Interviewer: The target is a talin N-terminal F0 domain-containing protein, with this sequence: MVAITLDIVYQGKGVRKTMKFEPSNLVQDVIRIAKDKVGASGAAHDYGLIRLDEDPSKSYWLEGSKPLDYYLLRNNVNLHFYGFWVG

The starting binder is a nanobody: QVQLQESGGGLVQAGGSLRLSCAASGYTYLINKVGWYRQAPGKEREFVAAIARNGSTKYADSVKGRFTISRDNAKNTVYLQMNSLKPEDTAVYYCAADVVGDDIRTYWGQGTQVTVSS

Where do they meet?

Designer: On a patch rich in aromatic rings. Numbering sequentially along each chain, the binder's CDR1 loop lies against target P56, W61 and F84. CDR2 reaches target H45, W61, F84 and W85, while CDR3 meets target Q11, W61 and Y82. All structures and outcomes here are computed, with none measured at the bench. Each mutant is compared with the template, the best design so far.

Interviewer: In which direction does N32→M push predicted binding?

Designer: Upward. Binder N32, in CDR1, rests only against target F84, whereas methionine also reaches W61 and Y82. A flexible, nonpolar chain probably suits these rings better than a short amide. This becomes the template.

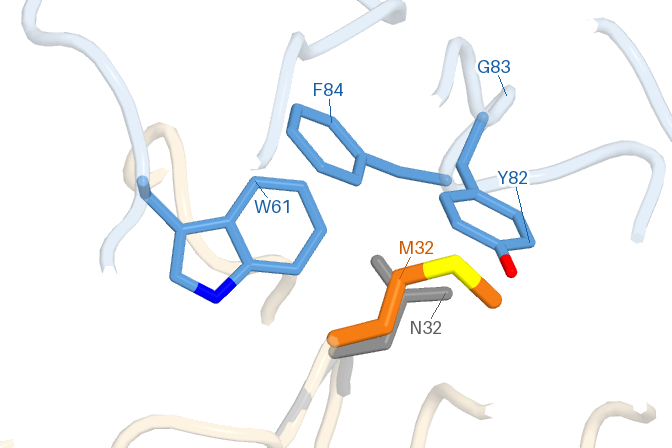
N32→M beside target W61, Y82, G83 and F84, with the old side chain gray, the new one orange and target residues blue. Dashes in these pictures mark polar contacts in a single prediction; some don't hold up in repeat predictions, and the text doesn't count them.

Interviewer: Does modelled binding survive L30→S intact?

Designer: No, it weakens. This CDR1 leucine only grazes target I50, L52, P56, S59 and W61, but serine keeps no steady contact. Other contacts rearrange, with binder Y29 and V100 losing target W61 despite new hydrogen bonds from CDR3. The leucine may help seat the loops, and it stays.

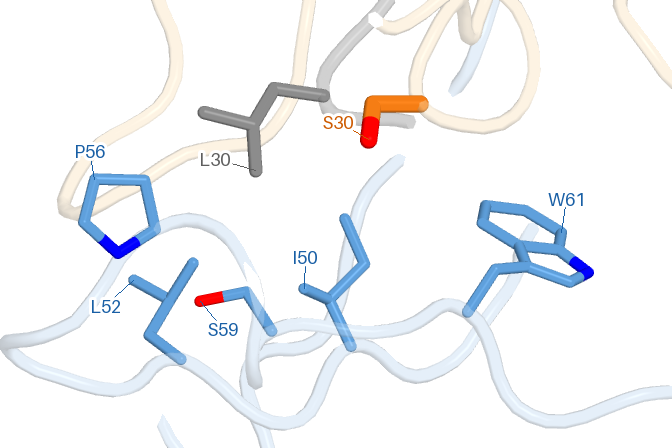
L30→S with target I50, L52, P56, S59 and W61.

Interviewer: Characterise the predicted outcome of N54→H/S56→N/V100→L/I104→M.

Designer: Severely impaired binding, with no reliable bound arrangement. In the template, binder N54 and S56 hydrogen-bond to target H45, D46 and W85, while V100 and I104 lean on Y82. Reshaping CDR2 and CDR3 together may disturb both footholds, but no single mutation can be blamed.

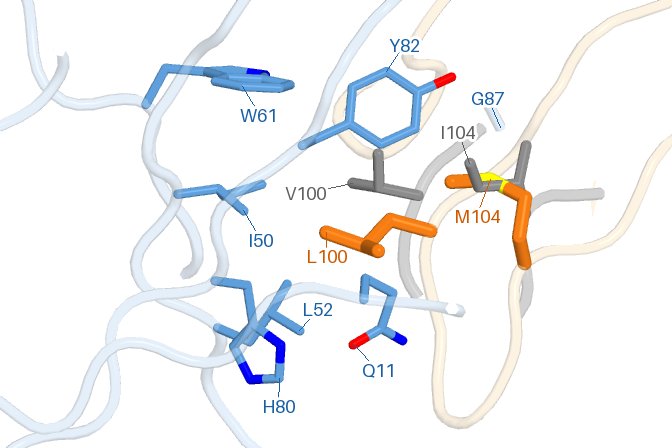
V100→L and I104→M with target Q11, I50, L52, W61, H80, Y82 and G87.

Interviewer: With S56→V/I104→R, would the modelled complex be more or less stable?

Designer: About equally stable. Valine in CDR2 trades a hydrogen bond to target W85 for nonpolar contact with it. Arginine in CDR3 gives up isoleucine's contact with target Y82 and just brushes V86. Either both changes matter little or they offset each other. The template stands.

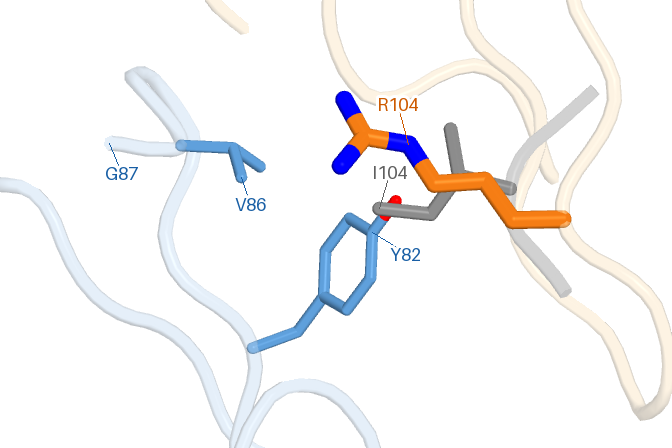
I104→R with target Y82, V86 and G87.

Interviewer: Would A50→L/R53→S/N54→G/T57→F hurt the predicted grip?

Designer: Yes, badly, and the binder finds no convincing placement. All four are in CDR2. Shortening R53 and N54 removes side chains that cover target W61 and F84, while enlarging A50 and T57 adds bulk near target W85. Either could contribute.

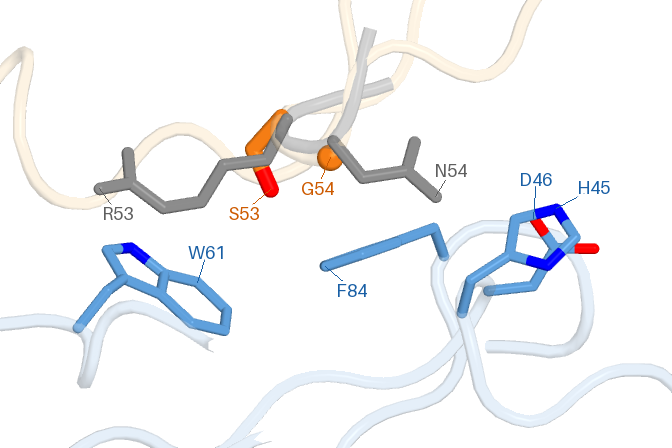
N54→G and R53→S, laid onto the template's pose, with target H45, D46, W61 and F84.

Interviewer: Which way does Y27→S/A50→M move expected binding?

Designer: Downward. Binder Y27, in CDR1, lies against target P56, a favorable ring-on-ring pairing that serine cannot keep. Methionine at binder position 50 touches target W85 just as alanine does, so its bulk buys no new partner.

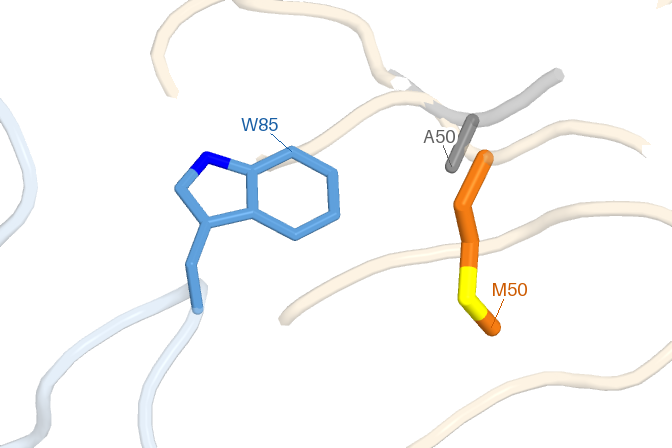
A50→M with target W85.

Interviewer: Does predicted binding come through Y29→G/M32→E intact?

Designer: No, it weakens sharply. Glycine keeps binder position 29's backbone hydrogen bond to target W61, though it may loosen CDR1. Glutamate still touches target W61 and F84 but loses Y82. Putting a charge among those rings is plausibly costly, although this pair cannot separate the two effects.

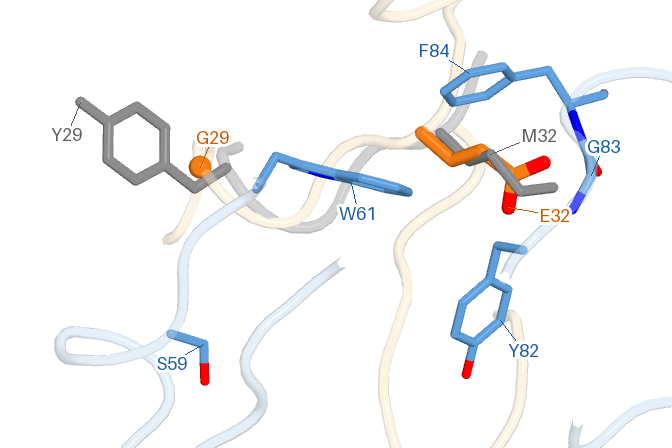
M32→E and Y29→G with target S59, W61, Y82, G83 and F84.

Interviewer: How would you characterise the prediction for Y27→T/A50→L/R53→K/N54→D?

Designer: Greatly impaired binding, with no trustworthy pose. The binder loses the ring that meets target P56 and gains bulk beside target W85. Lysine retains R53's charge, but aspartate cannot donate N54's hydrogen bonds and could repel target D46. These remain possibilities only.

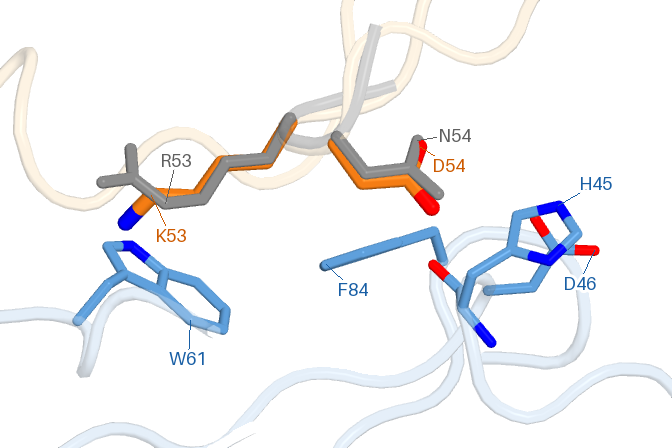
N54→D and R53→K, laid onto the template's pose, with target H45, D46, W61 and F84.

Interviewer: If A50→M goes in alone, is the computed complex more or less stable?

Designer: Less stable. Both residues contact target W85, so the contacts alone don't explain the loss. Space beside that large ring may be tight, which would also fit the poor showing of both mutants with leucine here. The template keeps alanine.

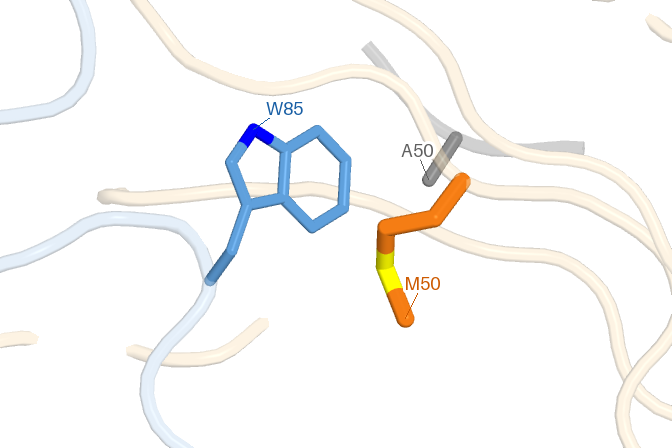
A50→M alone, with target W85.

Interviewer: Would A52→T/N54→G hurt the modelled grip?

Designer: No, it would improve it. Threonine keeps alanine's contacts with target F84 and W85 and adds a hydrogen bond to D46. Glycine surrenders asparagine's bonds to target H45 and D46, but binder S56 now bonds to both, leaving its bond to W85. Binder K33 also loses its bond to the target F84 backbone. The reorganised CDR2 network seems a net gain, and both mutations enter the template.

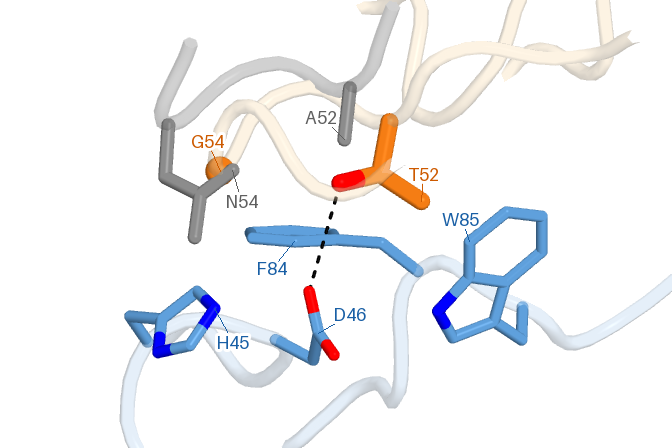
A52→T and N54→G with target H45, D46, F84 and W85.

Interviewer: Where does Y29→S/S56→F push predicted binding?

Designer: Downward. Serine at binder position 29 preserves the hydrogen bonds to target P56 and W61. Phenylalanine rests against target H45 but cannot make S56's bonds to H45 and D46, and binder T52 loses D46 too. That broken network is the likelier cause.

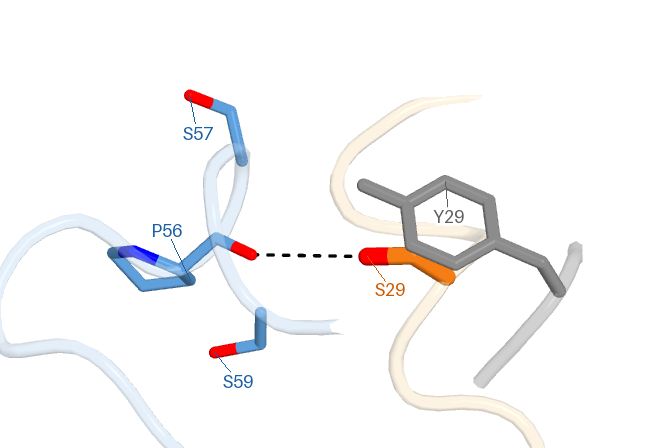
Y29→S with target P56, S57 and S59.

Interviewer: Does expected binding survive R53→Q?

Designer: Not intact, as it weakens. Glutamine lies against target W61 and F84 just as arginine does, but binder T52 loses its bond to target D46, and Y29 its bond to the target P56 backbone. Those shifts may matter, as may losing a positive charge beside aromatic rings. Arginine stays.

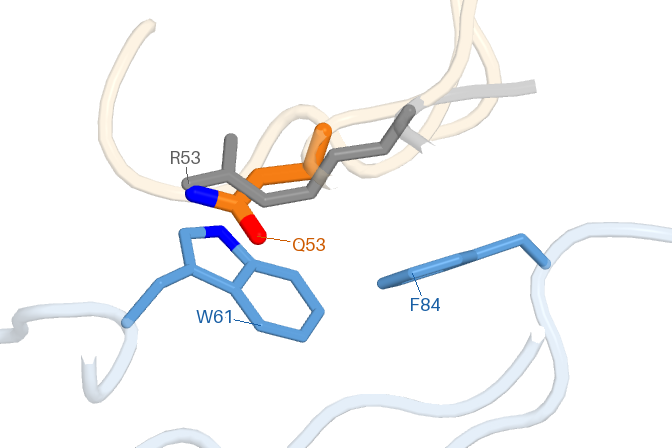
R53→Q with target W61 and F84.

Interviewer: Characterise the predicted outcome of S56→F alone.

Designer: Heavily impaired binding. The ring again meets target H45, at the price of serine's hydrogen bonds, its contact with W85 and binder T52's bond to D46. This template appears to depend on those polar links. The loss is milder with Y29→S alongside, for reasons the contacts leave unclear.

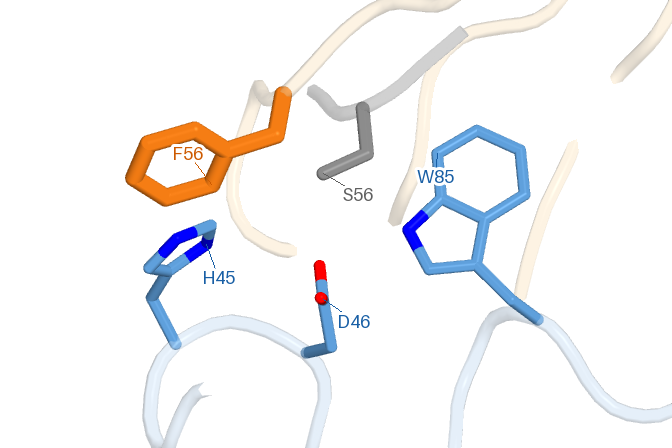
S56→F with target H45, D46 and W85.

Interviewer: Would Y29→L/S56→Q/K58→M/V100→F make the modelled complex more or less stable?

Designer: Far less stable, and no dependable pose emerges. The mutations span all three loops, altering binder contacts with target P56, H45, D46, W85, W61 and Y82. Glutamine may be too long for serine's bonds, or phenylalanine too large for valine's place, but the cause is unresolved.

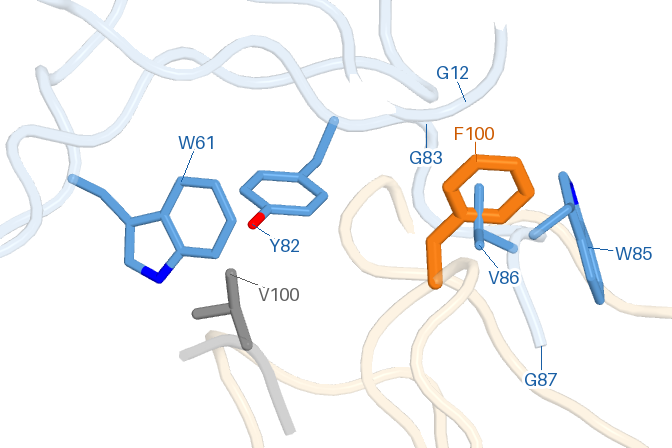
V100→F, laid onto the template's pose, with target G12, W61, Y82, G83, W85, V86 and G87.

Interviewer: Would S56→L hurt the predicted grip?

Designer: Yes, greatly. Leucine touches target H45, D46 and W85 but offers no side-chain hydrogen bonds, and binder T52 again lets go of D46. A greasy group against that carboxylate is probably a poor substitute for a hydroxyl. The template is unchanged.

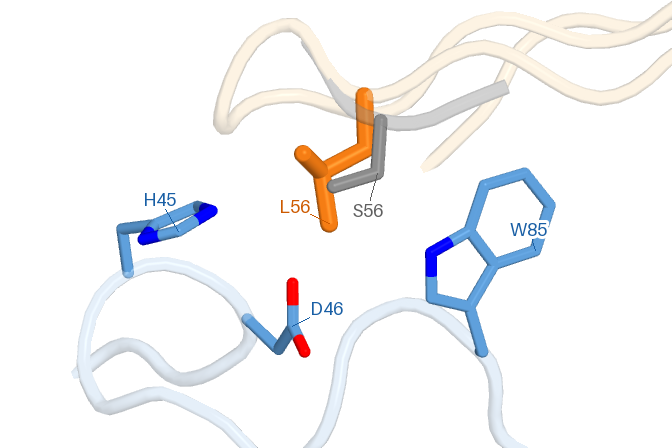
S56→L with target H45, D46 and W85.

Interviewer: In which direction does Y29→S/R53→Q/G54→N/S56→F push computed binding?

Designer: Upward, and this becomes the template. Binder S29 and Q53 keep their predecessors' contacts, while F56 rests on target H45 and the bonds to D46 disappear. The restored N54 bonds to the target H45 backbone and lies against F84. Binder K33 regains the target F84 backbone, and I31 gains a backbone bond to target W61.

Three of these mutations come from losing mutants. Asparagine may supply an anchor that makes S56's bonds dispensable, but G54→N is never tested alone, so the gain belongs to the combination.

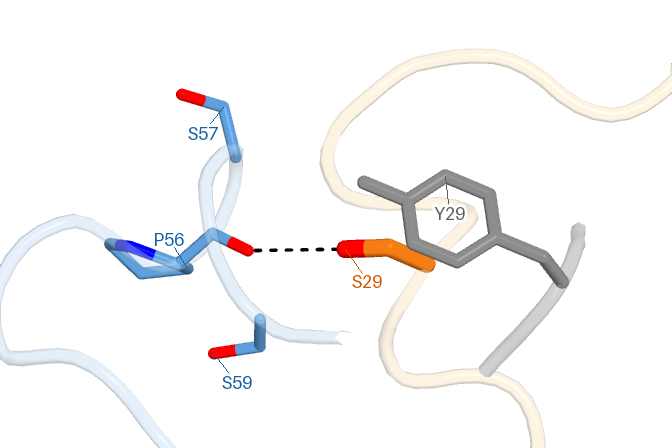
Y29→S, within the combined mutant, with target P56, S57 and S59.

Interviewer: Does predicted binding survive T52→A/Q53→R/N54→G/V100→F intact?

Designer: No, it falls steeply. Alanine and arginine keep the existing contacts, but glycine drops the bond to target H45, leaving F56 without its polar neighbor. Phenylalanine in CDR3 adds target L52, yet binder S29 loses both hydrogen bonds and M32 loses target Y82. The larger ring may displace CDR1, though the effects cannot be separated.

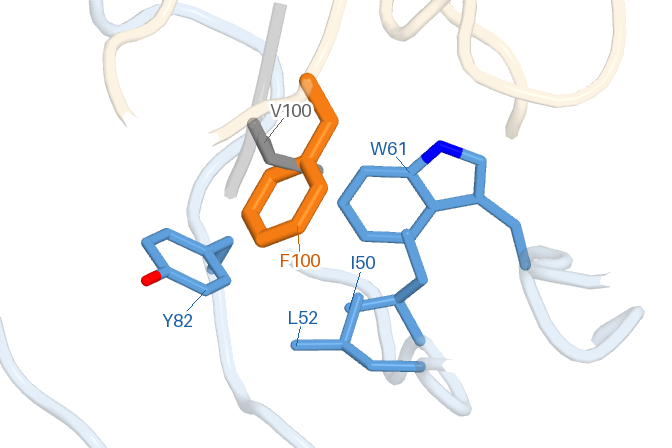
V100→F with target I50, L52, W61 and Y82.

Interviewer: Which design is best overall?

Designer: The one carrying Y29→S/N32→M/A52→T/R53→Q/S56→F, with N54 restored. It is predicted to bind far better than the start, with a confidently modelled interface. Its sequence is: QVQLQESGGGLVQAGGSLRLSCAASGYTSLIMKVGWYRQAPGKEREFVAAITQNGFTKYADSVKGRFTISRDNAKNTVYLQMNSLKPEDTAVYYCAADVVGDDIRTYWGQGTQVTVSS

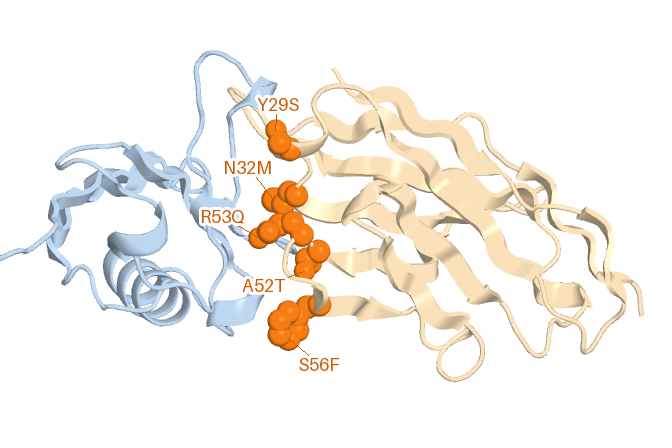
The whole final complex, with the target pale blue, the binder pale orange and side chains differing from the start as orange spheres.

Interviewer: What does this target want from a binder?

Designer: The predictions favor nonpolar cover for its aromatic rings, edged with hydrogen bonds. Binder position 32 suits a flexible hydrophobic chain, with methionine spanning target W61, Y82 and F84. Binder Y27 and L30 cover target P56, V100 fits against I50, W61 and Y82, and target W85 is met by binder K33, T52, K58 and a small A50. Backbone bonds from binder positions 29, 31 and 101 secure target W61 and Y82.

Near target H45 and D46, the predictions favor a polar anchor: either binder T52 and S56 alongside G54, or N54 in the combination that accommodates F56 and Q53. They disfavor a large hydrophobic residue at 56 when 54 is glycine, extra bulk at 50, and serine at 30. Glutamate at 32 and larger residues at 100 also look risky, though both appear only alongside other mutations.